Side-chain changes in a nanobody against a nitrogenase-associated protein

The target was a nitrogenase-associated protein from Alphaproteobacteria.

Target sequence, possibly one domain of the protein: MTEVIFYGLSGCTANAKQKLQLQAAGHTLVERDLAVEPLTAETLRPFFEDRPVEDWFNRRAAAVKTGAVKPDELDEESALAALLADRDLIRRPLLQVGADRKAGFDPNTLHAWIGLTASGESCDDKHSRGTCDHGHHHFPKQG

Starting nanobody (VHH), numbered sequentially along the chain: DVQLVESGGGLVQPGGSLRLSCAASESIANVFLLAWYRQGPGEQRELVAVILDNGGTDYADSVKGRFTISRDNAKNMVYLLMSNLRPEDTAVYYCNRSSKGPWGQGTQVTVSS

Modelled complex:
């Protein structure tokens, strides 16, 4: 059981499902709205850890799906500026537990990190969960 | 493939204002990100402001509240309105669609103290 700060967007059905999964695992949520959160490049950058810039973007955003965003042409500074200029582009949810920050909802990573199975259930559910997408509410749930 | 030509630089006193222009050789309507960068004497190039195709903007902390980026897709222009200029704003200013280049000639802004 841990306190998880969950940064998501209102109306995102995948975020709603992800919050329920975290609560079922026994975690307490503090919810933040990405649209209005006073993020800066300095507060946003740690959520992406050592992942390449292309992984910082919401893969379901129109600009990403059409190829308008070309991550290979962005450095970290311009990528962060783009994400702050349009919060819908941020890969979500952003999750924070103490000093640890992560982006996206990868069930295997989250299970290893903080646990994601409901109390009394078997660990090691190998099926992945979807991530939230702008304008699209379905994701592959299983890997 | 878009050529971007910067202009409008010059010598200005602290506290002054200046508007930089960036003329594109072809349509910028479908260009996702356009930005201004600057490079001061002996410094690395840094991002100053971005503007997205949907009008979203972001600024470096050092220029927030003083600089305004805009784009005019009909004229294929990007602008940087700079106000309350300080000596530390002295740099060559570049317009680009990519942080990795290629870079144009830039336009020199000098703020004399």
């Amino acid at each position: 059981m841990t306190e998880v700060i969950f940064y998501g967007l209102s109306g995102c059905t995948a975020n709603a499902k992800q919050k329920l999964q975290l609560q079922a695992a026994g975690h307490t949520l503090v919810e933040r709205d990405l649209a209005v959160e006073p993020l800066t490049a300095e507060t946003l950058r740690p959520f992406f850890e050592d992942r390449p810039v292309e992984d910082w973007f919401n893969r379901r955003a129109a600009a990403v799906k059409t190829g308008a965003v070309k991550p290979d042409e962005l450095d970290e500074e311009s990528a962060l500026a783009a994400l702050l200029a349009d919060r819908d582009l941020i890969r979500r949810p952003l999750l924070q537990v103490g000093a640890d920050r992560k982006a996206g909802f990868d069930p295997n990573t989250l299970h290893a990190w903080i646990g994601l199975t409901a109390s009394g259930e078997s660990c090691d559910d190998k099926h992945s969960r979807g991530t939230c997408d702008h304008g699209h509410h379905h994701f592959p749930k299983q890997g | 493939d878009v050529q971007l030509v910067e202009s409008g630089g010059g010598l200005v006193q602290p506290g002054g204002s200046l508007r930089l222009s960036c003329a594109a050789s072809e349509s910028i309507a479908n260009v996702f990100l356009l930005a201004w960068y600057r490079q001061g004497p002996g410094e690395q190039r840094e991002l100053v402001a971005v503007i997205l195709d949907n009008g979203g903007t972001d600024y470096a902390d050092s220029v927030k509240g003083r600089f305004t980026i805009s784009r005019d897709n009909a004229k294929n222009m990007v602008y940087l309105l700079m106000s309350n200029l300080r000596p530390e704003d002295t740099a060559v200013y570049y317009c680009n669609r990519s942080s990795k280049g290629p870079w144009g000639q830039g336009t020199q802004v000098t703020v004399s103290s």

All structures and binding outcomes here were predicted by computation, and none was measured.

1. Changing the binder's glycine 56 to lysine, in CDR2, gave a design predicted to bind far worse than the start. Gly56 had only grazed the target's Ala85, and with lysine there the nanobody could not be placed reliably on the target. Glycine has no side chain, so it may have occupied a spot with too little room for a long one. The starting sequence remained the working design.

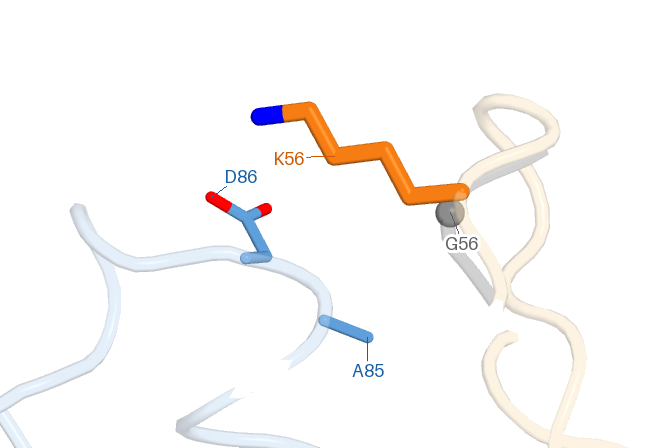
Glycine 56 to lysine, with the binder's old residue in gray, its new side chain in orange and the target's Ala85 and Asp86 in blue. Dashes in these pictures mark polar contacts in a single prediction; a bond that most other predictions lack is treated as absent in the text.

2. With the binder's aspartate 53 changed to tyrosine, also in CDR2, the modelled interface improved. Asp53 had made no lasting contact with the target, whereas Tyr53 rested against the target's Ala63. An aromatic ring reaches farther than aspartate and is a better partner for alanine's nonpolar methyl group, which probably accounted for the gain. Tyr53 became part of the working design.

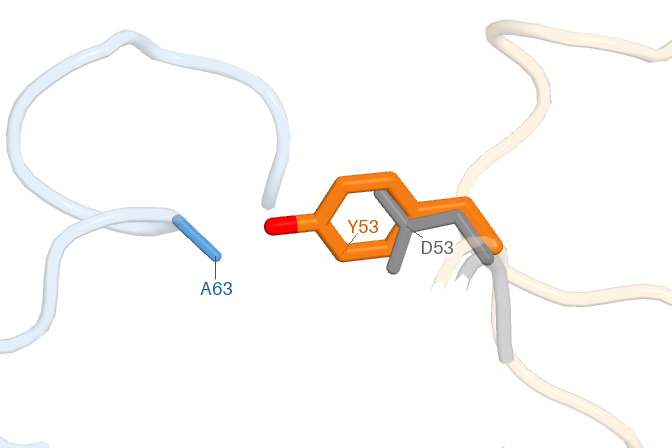
Aspartate 53 to tyrosine, shown with the target's Ala63.

3. The change of the binder's glycine 56 to tyrosine made the modelled interface deteriorate sharply. The light touch of Gly56 on the target's Ala85 gave way to a complex with no dependable arrangement. Tyrosine and lysine differ in chemistry but are both large, which pointed to size as the difficulty. The working design kept Gly56.

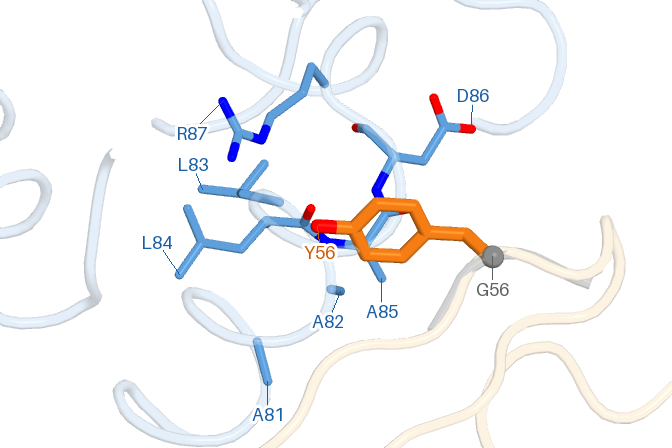
Glycine 56 to tyrosine, overlaid on the working design's pose beside target residues Ala81 to Arg87.

4. When the binder's glycine 56 was changed to asparagine, predicted binding stayed about the same. Where glycine had hardly reached the target's Ala85, Asn56 lay against it and hydrogen-bonded to its backbone. Elsewhere, the binder's Phe32 and Leu33 gained packing against the target's Leu74 and Ala82, respectively, and its Ser99 formed a hydrogen bond to the target's Glu77. A compact polar side chain thus seemed to fit, but the added contacts brought no clear benefit, and the change was not kept.

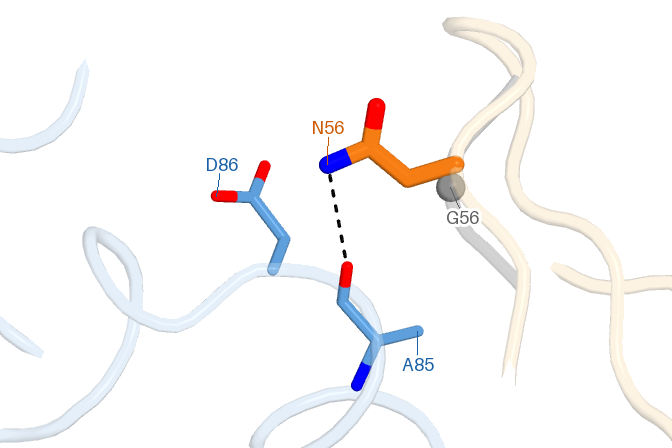
Glycine 56 to asparagine, shown with the target's Ala85 and Asp86.

5. Changing the binder's leucine 52 to isoleucine, in CDR2, produced a variant predicted to bind much more weakly. Leu52 had nestled against Ala82 and Ala85 on a target helix, but the variant found no convincing position. The two side chains are alike in size and hydrophobicity, so shape was the likely cause: isoleucine branches closer to the backbone and may not have fitted the same space. Leu52 was retained.

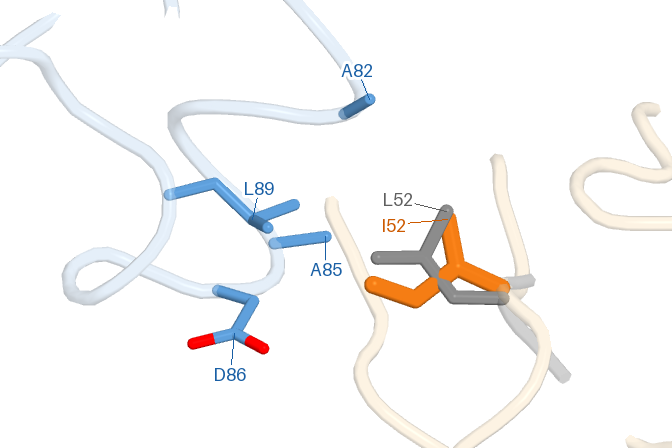
Leucine 52 to isoleucine, with the target's Ala82, Ala85, Asp86 and Leu89.

6. After the binder's serine 99 was changed to proline, in CDR3, the design was predicted to bind more tightly. In the working design, Ser99 had hydrogen-bonded to the target's Asp75. Pro99 gave up that bond and instead sat against the target's Leu74, Asp75 and Ser78, while the binder's Asp58 gained contact with the target's Ala81. Proline offers a nonpolar ring and restricts the backbone, so closer packing or a steadier loop may have outweighed the lost bond. Pro99 joined Tyr53 in the working design.

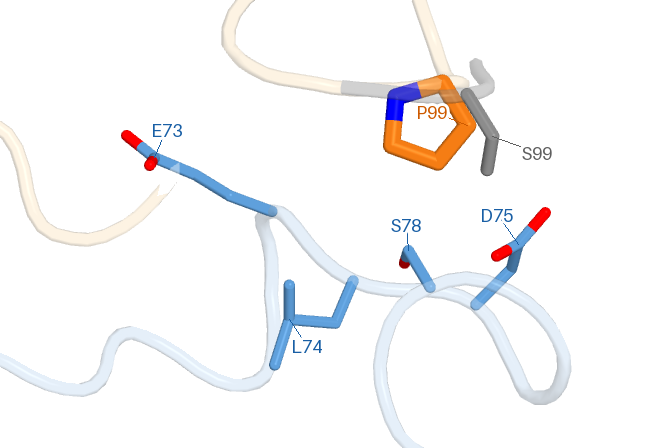
Serine 99 to proline, with the target's Glu73, Leu74, Asp75 and Ser78.

7. A change of the binder's glycine 56 to tryptophan left the design predicted to bind far worse. Glycine had just brushed the target's Ala85, and with tryptophan the bound arrangement became uncertain. The largest side chain presumably could not fit where the compact asparagine had been tolerated. The change was discarded.

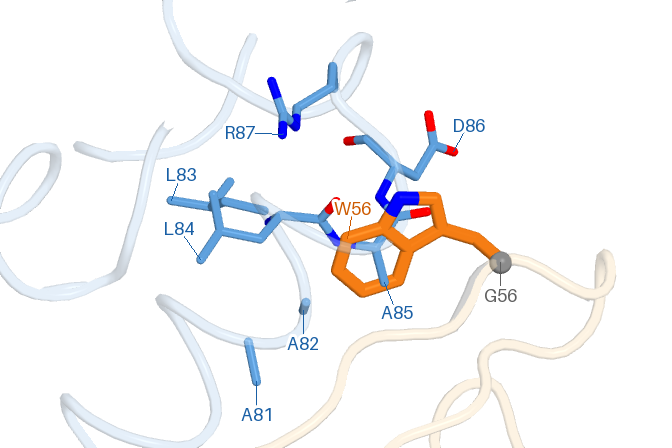
Glycine 56 to tryptophan, superimposed on the working design's pose with target residues Ala81 to Arg87.

8. With the binder's glycine 56 changed to phenylalanine, the modelled interface deteriorated greatly. In place of the glancing contact with the target's Ala85, there was no trustworthy complex to inspect. Phenylalanine is tyrosine without the hydroxyl, so their shared outcome suggested that the bulk of the ring was enough to cause trouble. Gly56 stayed.

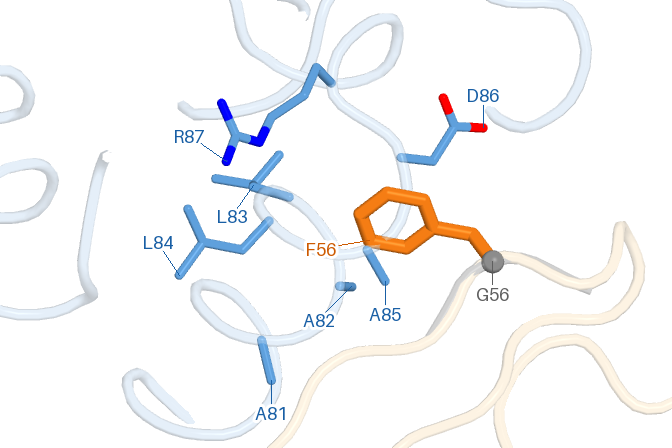
Glycine 56 to phenylalanine, overlaid on the working design's pose with target residues Ala81 to Arg87.

9. Changing the binder's phenylalanine 32 to tyrosine, in CDR1, gave a design predicted to bind much more weakly. Phe32 had pressed into a nonpolar patch formed by the target's Ala68, Val69, Ala82 and Leu89, whereas the variant had no well-defined placement. A hydroxyl takes up room and is costly to bury without a hydrogen-bond partner, and either effect could have spoiled the fit. The working design kept Phe32.

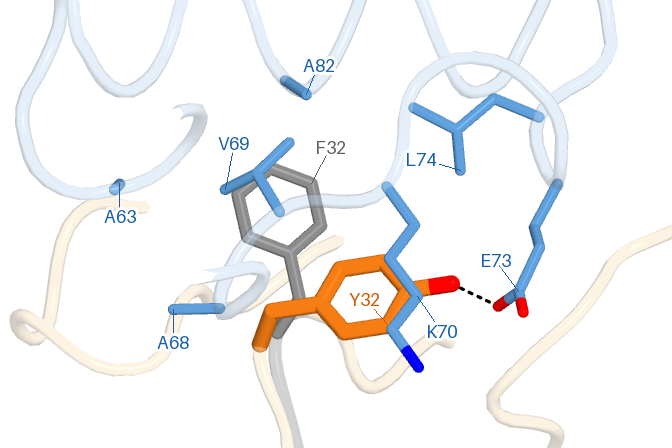
Phenylalanine 32 to tyrosine, among target residues including Ala63, Ala68, Val69, Leu74 and Ala82.

10. When the binder's lysine 100 was changed to glutamine, in CDR3, the nanobody was predicted to bind far worse. Lys100 had lain along the target's Asp72 and hydrogen-bonded to its backbone. With Gln100, no reliable binding geometry emerged. Something particular to lysine may have suited this acidic stretch of the target, although the contacts did not show what, since glutamine can also form hydrogen bonds. The change was dropped.

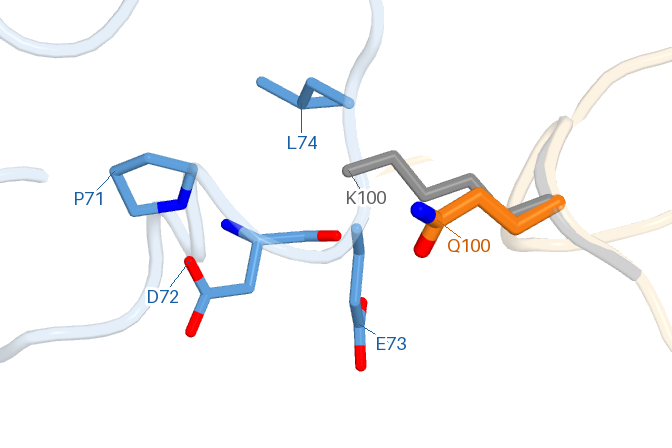
Lysine 100 to glutamine, placed on the working design's pose beside target residues Pro71 to Leu74.

11. The change of the binder's leucine 52 to aspartate caused the modelled interface to deteriorate severely. Leucine had covered the target's Ala82 and Ala85, but the aspartate variant could not be positioned with any certainty. A carboxylate is a poor partner for methyl groups and might also have been repelled by the target's nearby Asp86. Taken with the isoleucine result, this suggested a need for both leucine's shape and its nonpolar surface. Leu52 stayed.

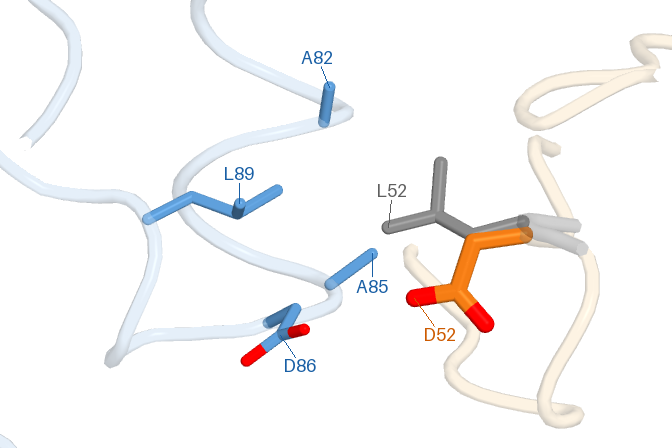
Leucine 52 to aspartate, overlaid on the working design's pose with the target's Ala82, Ala85, Asp86 and Leu89.

12. With the binder's phenylalanine 32 changed to asparagine, the design was predicted to bind far more weakly. Asn32 still met the target's Ala68 and Val69 but no longer reached Ala82 or Leu89. The binder's Leu52 traded the target's Ala82 for Asp86, and the binder's Leu33 picked up the target's Leu74. The target's Glu73 lost both its salt bridge to the binder's Arg97 and its packing with the binder's Ser98. The small polar side chain apparently underfilled the nonpolar patch and unsettled the other loops, and it was not adopted.

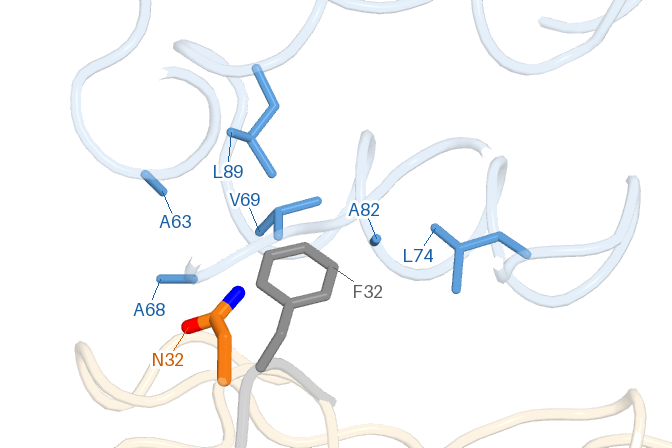
Phenylalanine 32 to asparagine, among target residues including Ala68, Val69, Ala82 and Leu89.

13. Changing the binder's lysine 100 to arginine yielded a variant predicted to bind much worse. Lysine's packing and backbone hydrogen bond at the target's Asp72 gave way to an unresolved complex. Arginine preserved the positive charge, so charge alone appeared insufficient. Lysine's slim chain and compact charged tip, a combination that neither arginine nor glutamine offers, may have mattered. Lys100 was retained.

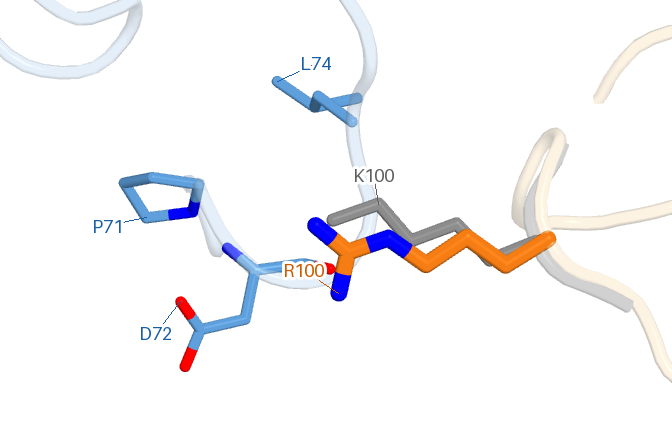
Lysine 100 to arginine, superimposed on the working design's pose with the target's Pro71, Asp72 and Leu74.

14. After the binder's serine 98 was changed to aspartate, in CDR3, the modelled interface deteriorated sharply. Ser98 had sat against the target's Glu73 and hydrogen-bonded to its backbone, but the variant had no credible bound position. The new negative charge was probably unwelcome so close to the target's Asp72, Glu73 and Asp75. The working design kept Ser98.

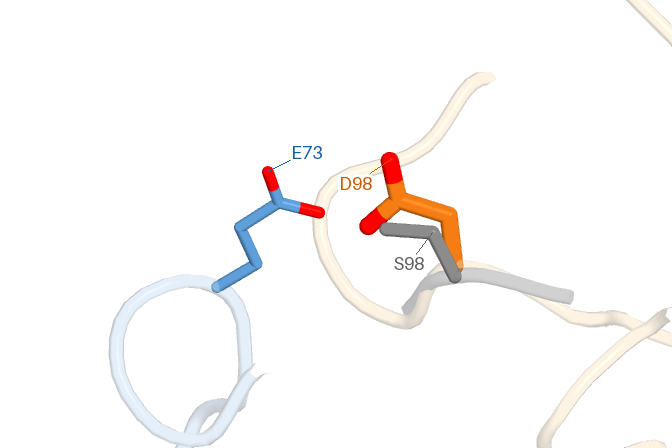
Serine 98 to aspartate, shown with the target's Glu73.

15. A change of the binder's leucine 33 to aspartate, in CDR1, left the design predicted to bind far worse. Leu33 had only skimmed the target's Leu74, Ser78 and Ala82, yet with aspartate the complex could not be modelled reliably. Losing such light contacts hardly explained the result, but stripping water from a charged group beside a largely nonpolar surface might have. The change was set aside.

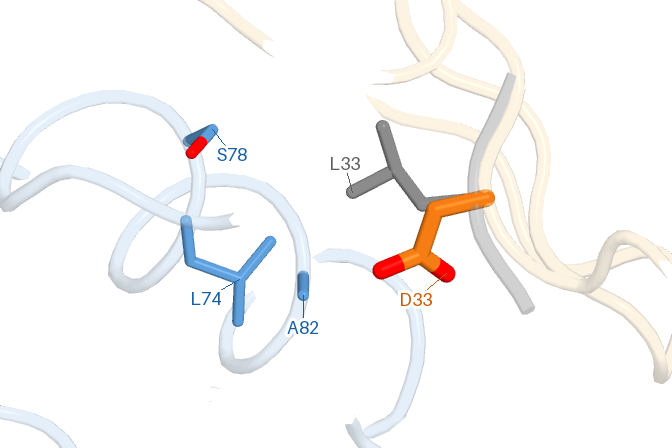
Leucine 33 to aspartate, overlaid on the working design's pose with the target's Leu74, Ser78 and Ala82.

16. When the binder's leucine 33 was changed to tryptophan, the nanobody was predicted to bind much more weakly. Leucine's faint contacts with the target's Leu74, Ser78 and Ala82 were replaced by no settled arrangement. Tryptophan is largely nonpolar, so its bulk was the more likely problem. A light contact need not mean that there is space to fill. Leu33 remained.

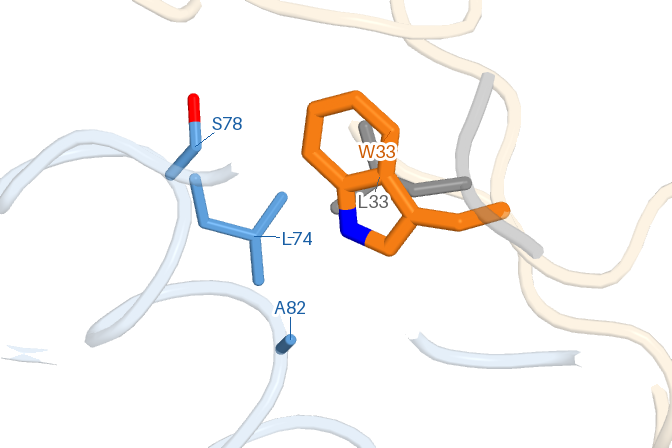
Leucine 33 to tryptophan, with the target's Leu74, Ser78 and Ala82.

17. Changing the binder's threonine 57 to isoleucine, in CDR2, left predicted binding essentially unchanged. Both residues made only marginal contact with the target's Ala85. Both also branch next to the backbone, and exchanging a hydroxyl for more hydrocarbon probably mattered little at the rim of the interface. The working design kept Thr57.

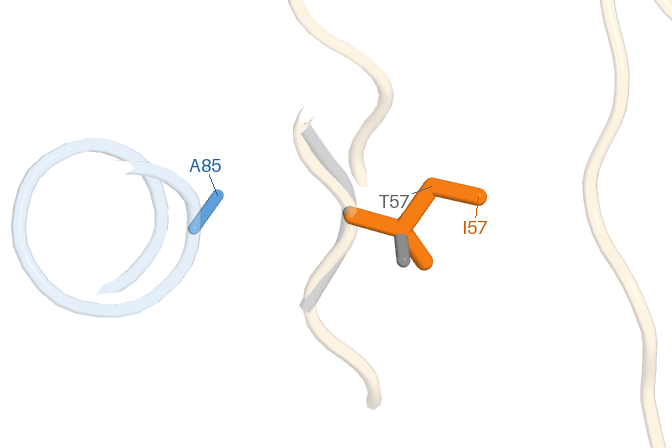
Threonine 57 to isoleucine, shown with the target's Ala85.

18. With the binder's aspartate 58 changed to tyrosine, in CDR2, the design was predicted to bind better. Asp58 and Tyr58 both lay against Ala81, Leu84 and Ala85 on the target's helix. Since the partners were the same, the gain plausibly came from a better chemical match, with a broad aromatic ring replacing a charge against nonpolar side chains. Tyr58 entered the working design.

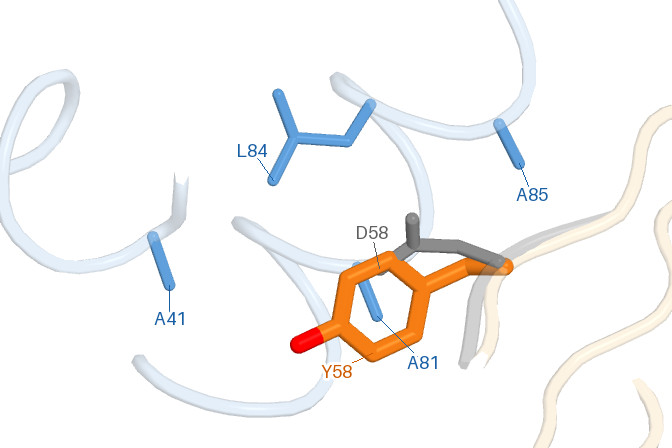
Aspartate 58 to tyrosine, with the target's Ala41, Ala81, Leu84 and Ala85.

The best design overall combined aspartate 53 to tyrosine, serine 99 to proline and aspartate 58 to tyrosine. It was predicted to bind far better than the start, and its interface was modelled with confidence.

Final sequence: DVQLVESGGGLVQPGGSLRLSCAASESIANVFLLAWYRQGPGEQRELVAVILYNGGTYYADSVKGRFTISRDNAKNMVYLLMSNLRPEDTAVYYCNRSPKGPWGQGTQVTVSS

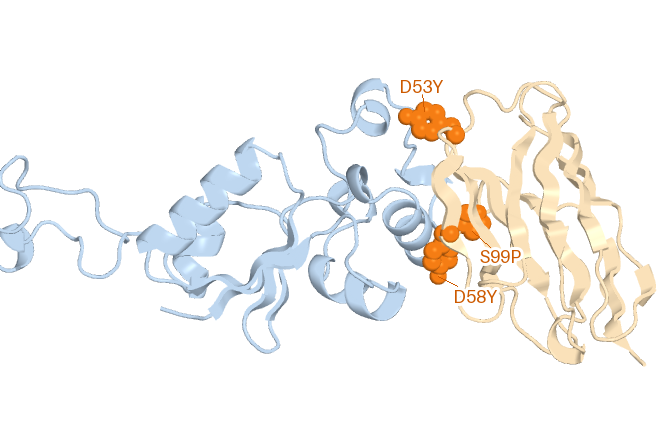
The whole final complex, with the target in pale blue, the binder in pale orange and its changed side chains, Tyr53, Tyr58 and Pro99, as orange spheres.

The predictions favored a binder that covered the target's alanine-rich surface with well-fitted nonpolar and aromatic side chains. The binder's Phe32 filled the patch made by the target's Ala68, Val69, Ala82 and Leu89. The binder's Val50, Leu52 and Tyr58 lined the target's helix from Ala81 to Ala85, while Tyr53 reached the target's Ala63. The binder's Leu47 against the target's Glu77, and its Asn54 hydrogen-bonded to the target's Asp86, were also part of the interface but were never varied.

Along the target's acidic stretch from Asp72 to Asp75, the favored CDR3 had a small neutral serine at 98, a proline for packing at 99 and lysine in particular at 100. The binder's Arg97, also untested, formed a salt bridge with the target's Glu73.

The predictions argued against long or aromatic side chains at binder position 56, where glycine or asparagine fitted, against aspartate at 33, 52 or 98, and against tryptophan at 33, asparagine at 32 or glutamine at 100. Even close substitutes fared badly: tyrosine at 32, isoleucine at 52 and arginine at 100. They favored keeping those residues intact and adding ring-shaped side chains at 53, 58 and 99, where small polar ones had stood.